Designing a minibinder against the ribonuclease P protein

The target is the protein component of ribonuclease P, the enzyme that trims precursor tRNAs, from Cellvibrionaceae.

Target sequence: MKQTSFCRSLRLLNSGDFEQVFNSAAFRISHQHLLLLACHNGRGFPRLGLVIAKKHLRLAVDRNRIKRLSRESFRHAQGKLQDLDLVVLSRNGLDKLSNPEVFSLLDQQWHRLLKKVRQKQSEVSSEQPIKEDVIDSGKNEHKSI

Starting minibinder, 63 residues: QEDFDFSFNEKEMEEEIKKNPGAAGVYIKALPMLAEIDGDVSKKEMKRAMRLARKLKKKAKKQ

Backbone model:
Amino acid sequence: MKQTSFCRSLRLLNSGDFEQVFNSAAFRISHQHLLLLACHNGRGFPRLGLVIAKKHLRLAVDRNRIKRLSRESFRHAQGKLQDLDLVVLSRNGLDKLSNPEVFSLLDQQWHRLLKKVRQKQSEVSSEQPIKEDVIDSGKNEHKSI
Amino acid sequence: QEDFDFSFNEKEMEEEIKKNPGAAGVYIKALPMLAEIDGDVSKKEMKRAMRLARKLKKKAKKQ
């Protein structure tokens, strides 16, 4: 299967696509330096959008660097991210990270996102409610000697 | 362009939306989220930024 053969379709195309992710953000991953929002798109492939705040990244070269690293990280992870529309929003301090640190940070957030997605799918598919490990909170257990 | 540069500063926001008129709608949705998680943005600053973004969206739509 060709996982990286069509880069153009891997982008959110307009402001409406972004607004839909904001309105329907089923998954939200917060980190000190970025916020990741995602929702299912029903397309069978993932898409990425970037919202970079000048307050957080004052230099255009840094904004362009973060955008490039984000797209690169996304392309490498796209096989795992199927059918999610994603938005990455910058937070304070993101421009202070080196290229390897940015790449590592994003990879970590993809992992956290996929863990939440997998957990939600498991809850729906299994149909059984997760029976928590309830240590019986009943007041009175038969400890008859 | 699917990428948006954001600023809470009114002058910079106006410049960015002038370059990319579709950004006004994204501003309206993204600003509250960024302000919520970024404790550096006051309620007054946030309110002013939202009002400007809505005004610029209305102007861009008429154009």

The target site combines an exposed strand edge around Leu50 and Ile52, a hydrophobic surface including Phe18, Phe22, Val51 and Leu89, and basic residues such as Lys54, Lys55, Arg63, Lys67 and Arg71. The binder pairs a short strand with that edge and lays its second helix across the hydrophobic surface.

All structures and binding effects here are computed, and none has been checked by experiment. Each mutant is made from, and compared with, the best design so far, called the parent.

If D38L were adopted in the binder, would it be worth keeping for binding purposes?

Result: Not especially; predicted binding barely changes, so the parent stays. Binder Asp38, ending the second helix, forms a salt bridge with target Lys55 and a hydrogen bond with target His56. Leucine trades both for packing against that histidine. Binder Ile37 loses a backbone hydrogen bond, but binder Asp40 gains one to the lysine, which may compensate.

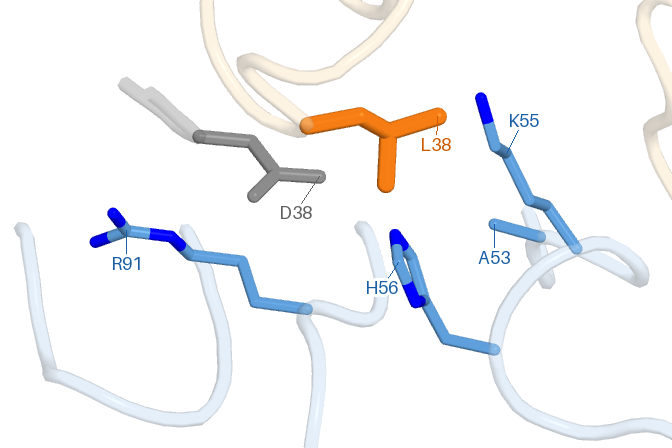
D38L near target Lys55 and His56, with the old side chain gray, the new one orange and target residues blue. Here and below, any dashes link polar atoms that lie close in one sampled model; the description keeps to bonds found in a majority of the models.

Does E2G with I37L raise binding?

Result: It doesn't; modelled binding is flat, and neither swap is kept. Binder Glu2, just before the strand, only grazes target Leu12 and Phe18, whereas glycine makes a backbone hydrogen bond with target Leu50. In the binder's second helix, Leu37 reproduces isoleucine's contacts with target Leu35 and Arg91. The added bond brings no evident net benefit.

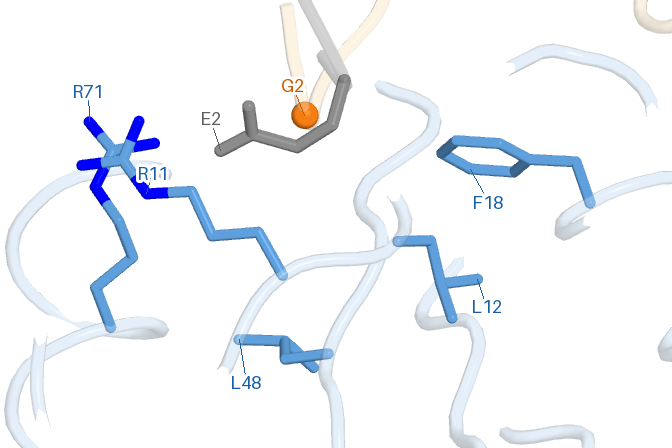
E2G near target Leu12 and Phe18.

How does E2N with E12W affect the binder's affinity for the target?

Result: Predicted affinity decreases, and the pair is dropped. In the parent, binder Glu2 has only light contacts, while Glu12 in its first helix forms a salt bridge with target Arg58. Removing two acids may be unfavorable beside a basic surface, but the mutant cannot be placed reliably, so its contacts offer no explanation.

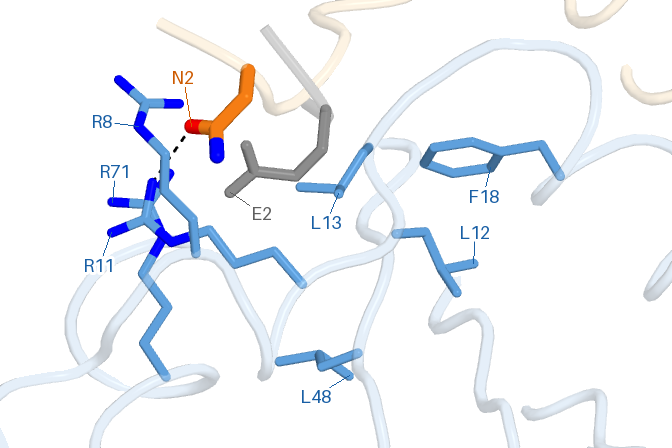
E2N with target Arg11, Leu12 and Phe18.

Is the K29E, I37L mutant better, worse or the same as the parent for binding?

Result: The same, by prediction, so the parent stands. In the binder's second helix, Glu29 rests against target Glu19 and Phe22 as lysine does, though the hydrogen bond to target Asn23 goes. Binder Leu37 again preserves the isoleucine contacts. Tolerance of the charge reversal suggests that position 29 serves mainly through packing.

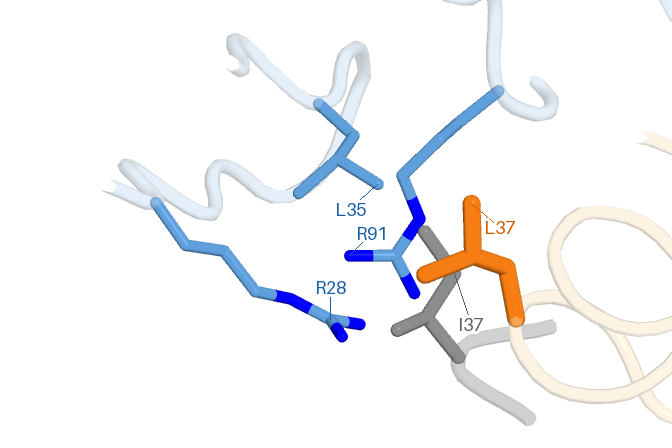
I37L beside target Arg28, Leu35 and Arg91.

Which better describes the D3E mutant: a stronger binder than the parent, or a weaker one?

Result: Neither; it is expected to bind equivalently and is not adopted. On the binder's strand, both acids lie against target Leu50 and Lys67 and form a salt bridge with target Arg71. The extra length seems easily accommodated, and a new backbone hydrogen bond from binder Glu2 makes no clear difference.

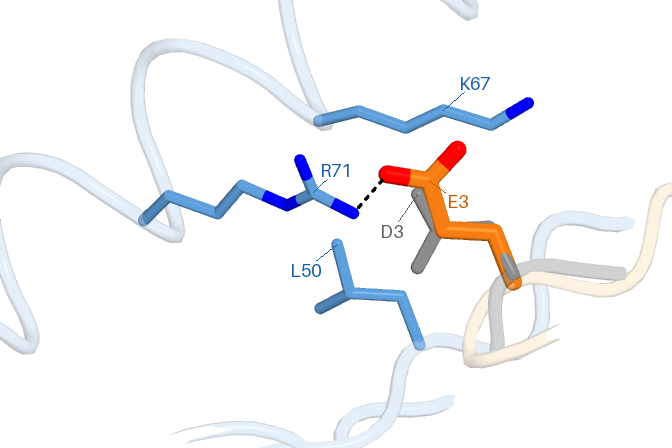
D3E among target Leu50, Lys67 and Arg71.

In which direction does F6V with L52V shift affinity?

Result: Upward; predicted affinity rises, and this mutant becomes the parent. Binder Val6 keeps phenylalanine's contact with target Val51 and its backbone hydrogen bonds to target Ile52 and Lys54. Binder position 52, in the third helix, has no lasting target contact either way. The contacts do not explain the gain. Valine's preference for strands may help at position 6, but this pair cannot separate the swaps.

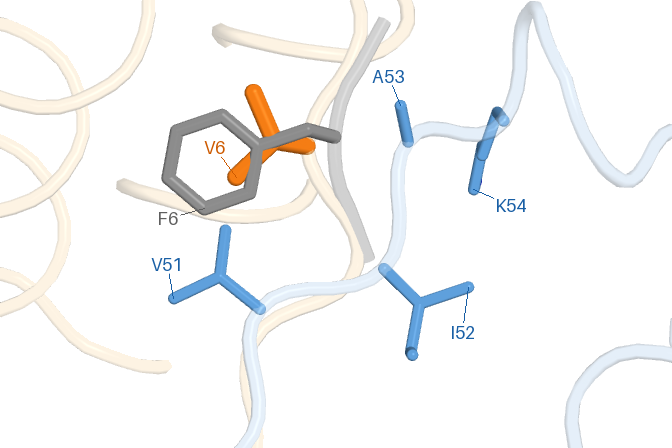
F6V alongside target Val51, Ile52 and Lys54.

Would E2Q with E12L be worth keeping for binding purposes?

Result: No, computed binding declines. In the new parent, binder Glu2 lies against target Leu13 and Asn14; glutamine shifts to target Leu12 and Leu13. Binder position 12 only brushes target Lys54 with either side chain. Although binder Asp3 gains a hydrogen bond, losing two negative charges may weaken the general attraction to this basic target.

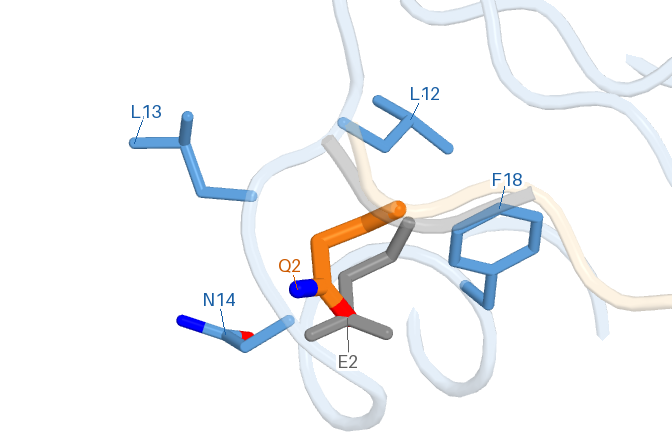
E2Q near target Leu12, Leu13 and Asn14.

Does V6T with E16M raise binding?

Result: It doesn't; it lowers predicted binding sharply, and the parent stays. Binder Thr6 retains valine's strand contacts but brings a hydroxyl near nonpolar target Val51. In the binder's first helix, Met16 gives up glutamate's salt bridge with target Lys54, and binder Asp5 also stops resting against that lysine. Either swap could account for the damage.

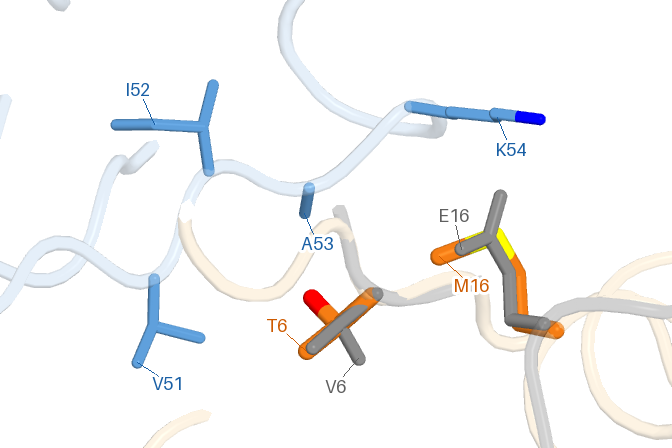
V6T and E16M with target Val51 and Lys54.

What is the effect of E2R with F4L on affinity?

Result: Modelled affinity decreases, so both are discarded. Binder Phe4 reaches from the strand to target Ser15 and Phe18. Leucine keeps the backbone pairing but loses this packing, perhaps for lack of a broad ring. Binder Arg2 exchanges contact with target Asn14 for target Leu12 and brings positive charge to a basic site, another possible cost.

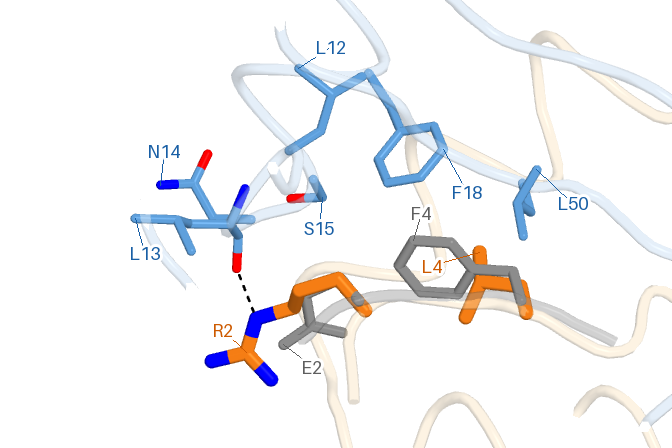
E2R and F4L near target Leu12, Asn14, Ser15 and Phe18.

Is the E2D mutant better, worse or the same as the parent for binding?

Result: Better, by prediction, and it becomes the parent. Binder Asp2 leaves target Leu13 and Asn14 to form salt bridges with target Arg11 and Arg71, plus a backbone hydrogen bond with target Leu50. Nearby, binder Gln1 gains a backbone bond and binder Asp3 a salt bridge to target Lys67. Since the charge is unchanged, the shorter side chain probably positions it better.

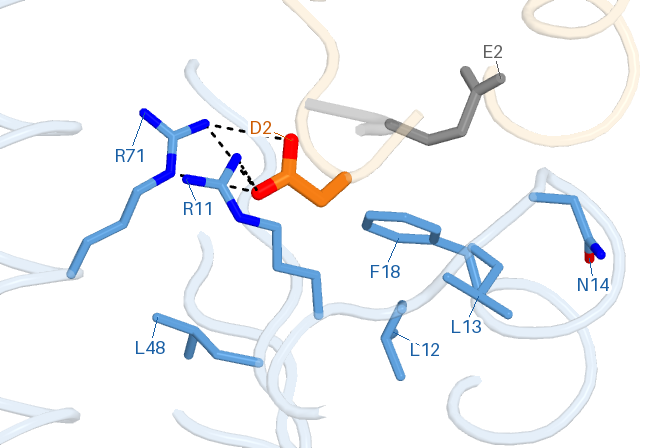
E2D with target Arg11, Leu13, Asn14 and Arg71.

Is the M33I, D40E mutant a stronger binder than the parent, or a weaker one?

Result: A stronger binder, as modelled, and both swaps are carried forward. In the binder's second helix, Met33 touches target Phe22, Leu35, Leu37 and Leu89; isoleucine keeps only Phe22 and Leu89. In the following loop, binder Glu40 loses aspartate's backbone hydrogen bond to target Lys55, while binder Asp38 settles against that lysine. These contacts do not readily explain the gain, and neither swap can be credited alone.

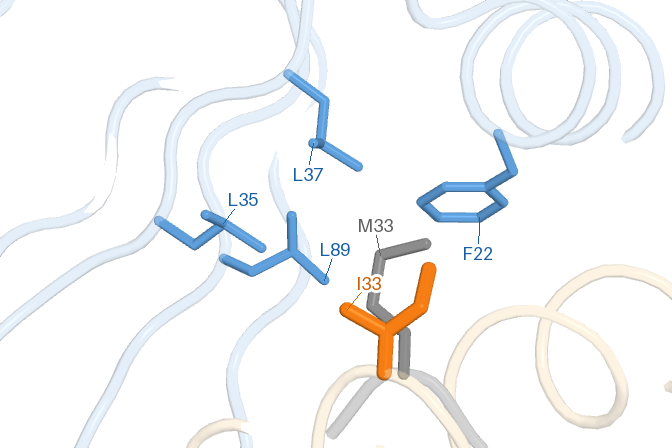
M33I facing target Phe22, Leu35, Leu37 and Leu89.

Which way does V6F move affinity?

Result: Downward; predicted affinity drops, so valine stays. Restoring binder Phe6 preserves the strand pairing and the contact with target Val51, but binder Leu34 loses touch with target Ala53. The bulkier ring may disturb how the helix sits. Because binder Val52 remains, this reversal suggests that F6V contributes to the earlier gain.

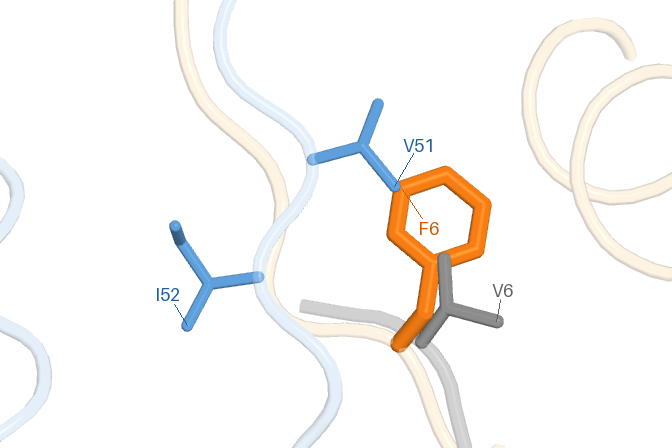
V6F beside target Val51 and Ile52.

If D5T and D38A were adopted, would they be worth keeping?

Result: No, expected binding declines steeply. On the binder's strand, Thr5 still touches target Lys54 but loses aspartate's salt bridges to target Arg63 and Lys67. Binder Ala38 forfeits the polar bonds to target Lys55 and His56. Since D38L is tolerated in the starting design, position 5 may matter more, though both the parent and the replacement differ here.

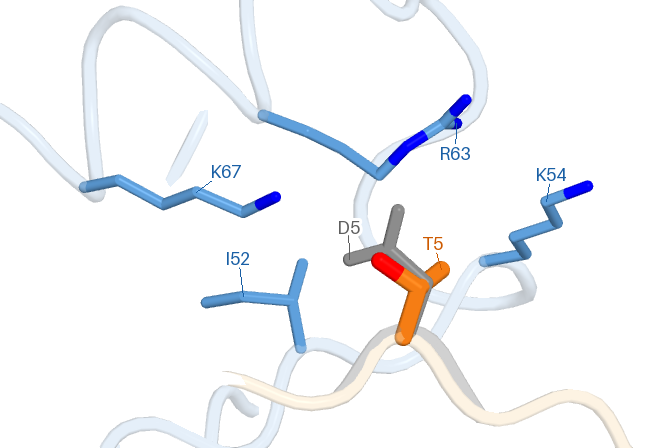
D5T near target Lys54, Arg63 and Lys67.

Does V6F with L34W raise binding?

Result: It doesn't; predicted binding is much lower, and neither swap is kept. In the binder's second helix, Leu34 sits against target Ala53 and Leu89. Tryptophan also reaches target Val51 and His56 and hydrogen-bonds to the backbone of target Ser90. Binder Phe6 touches target Val51 and Ala53 as well, so the two large rings may compete for one patch. Binder Asp5, Gly22 and Asp38 each lose a contact, which would fit a crowded, slightly displaced interface.

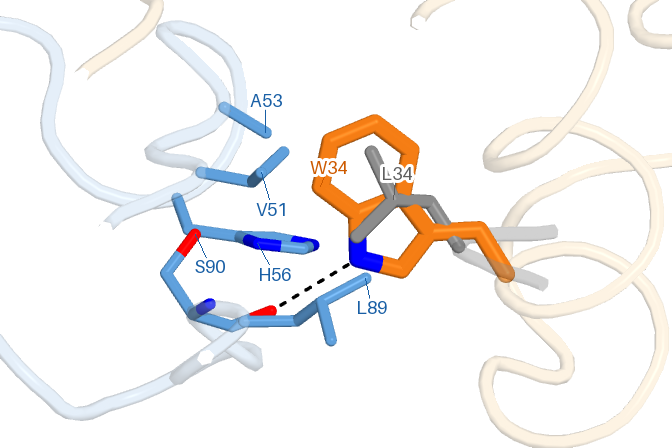
L34W among target Val51, Ala53, His56, Leu89 and Ser90.

How does D38Q with E40L affect affinity for the target?

Result: Computed affinity decreases greatly, and the parent stands. Binder Gln38 hydrogen-bonds to target His56 and the backbone of target Ser90, but lacks aspartate's salt bridge with target Lys55. Binder Leu40, like glutamate, only skims that lysine. Removing both nearby acids may be the problem, even though binder Glu45 forms a replacement bridge. The tolerated D38L mutant, by contrast, still has an acid at position 40.

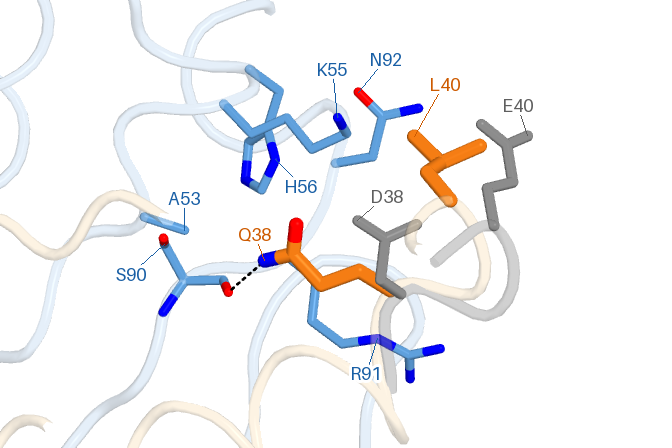
D38Q and E40L near target Lys55, His56, Ser90 and Asn92.

Is the D3G, L34F mutant better, worse or the same as the parent for binding?

Result: Worse, as modelled, so the pair is set aside. Binder Gly3 has no side chain to replace aspartate's salt bridges with target Lys67 and Arg71, and it makes only faint contact with target Leu50. Glycine's flexibility may also loosen the strand. Binder Phe34 keeps leucine's partners and adds target Val51 and His56. That wider contact either fails to offset the loss or carries a cost of its own.

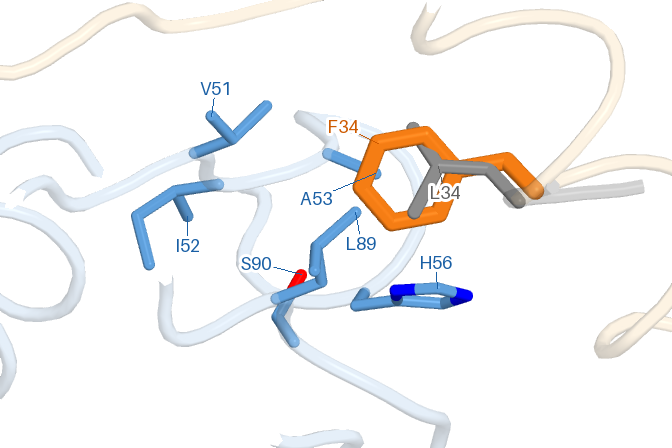
L34F facing target Val51, Ala53, His56 and Leu89.

Which better describes the D3F, L34M mutant: a stronger binder than the parent, or a weaker one?

Result: A weaker one, by prediction, and the parent is retained. Binder Phe3 lies against target Leu50 and Lys67 as aspartate does, but an uncharged ring cannot form the salt bridges. Binder Met34 keeps leucine's contact with target Ala53 and loses the one with target Leu89. With D3E tolerated, charge looks important at position 3, although both uncharged replacements come with a swap at position 34.

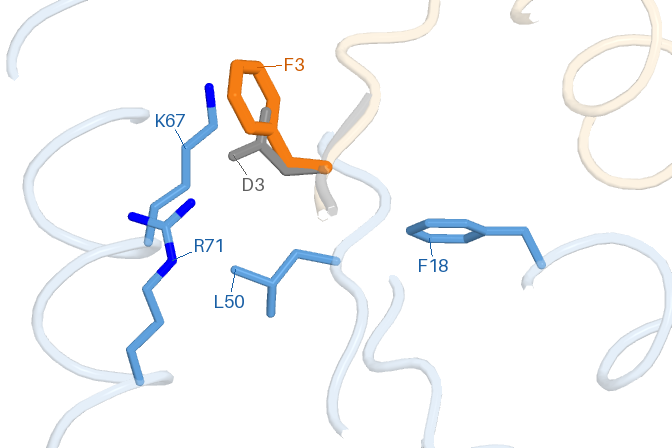
D3F with target Leu50, Lys67 and Arg71.

In which direction does L34W alone shift affinity?

Result: Downward; affinity is expected to drop, so leucine stays. Binder Trp34 adds target Val51, Ile52 and His56 to leucine's partners and again bonds to the backbone of target Ser90. However, binder Val6, Ala30 and Asp38 lose their packing against target Val51, Phe22 and Lys55, respectively. The large ring probably makes its contacts at its neighbors' expense. The decline is milder than when V6F accompanies it, consistent with both bulky swaps having a cost.

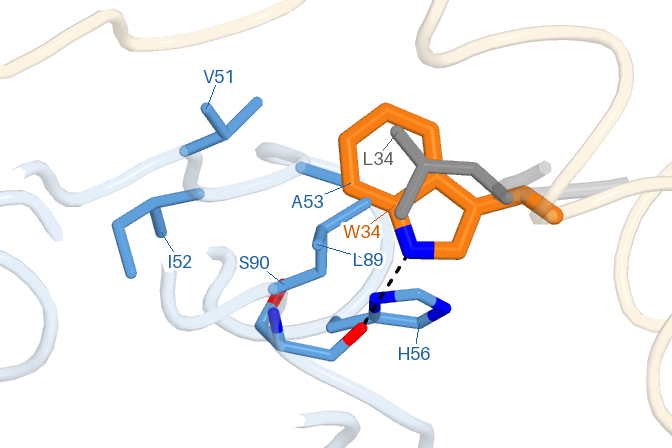
L34W beside target Val51, Ile52, Ala53, His56 and Leu89.

The best design overall carries E2D, F6V, M33I, D40E and L52V. It is predicted to bind far better than the starting design, and its interface is modelled with confidence.

Final sequence: QDDFDVSFNEKEMEEEIKKNPGAAGVYIKALPILAEIDGEVSKKEMKRAMRVARKLKKKAKKQ

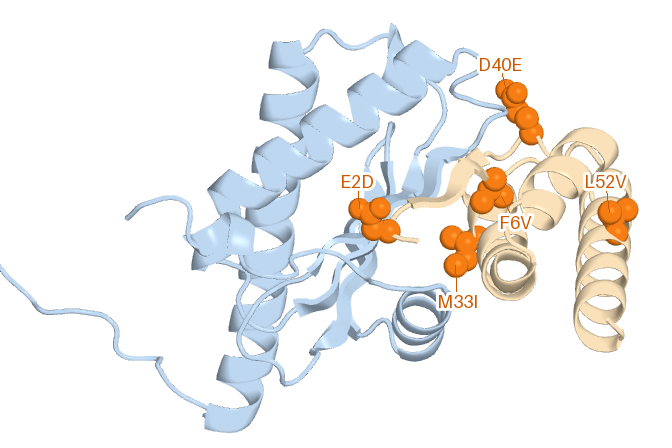
The whole final complex, with the target pale blue, the binder pale orange and the side chains that differ from the start as orange spheres.

For this target, the predictions favor a binder strand whose backbone pairs with target Leu50, Ile52 and Lys54, with acids facing the basic residues alongside. Aspartate at binder position 2 is the clearest single gain, reaching target Arg11 and Arg71. Position 3 accepts either aspartate or glutamate. Binder Asp5, Glu16 and the acids at positions 38 and 40 also look worth keeping, though that evidence comes from paired swaps, and leucine at 38 is tolerated in the starting design.

On the hydrophobic surface, the predictions favor fit over size: phenylalanine at binder position 4, compact valine at 6, and medium aliphatic side chains at 33, 34 and 37, where the last takes isoleucine or leucine. They argue against large rings at binder positions 6 and 34, and against stripping acids from the face that meets the target's lysines and arginines.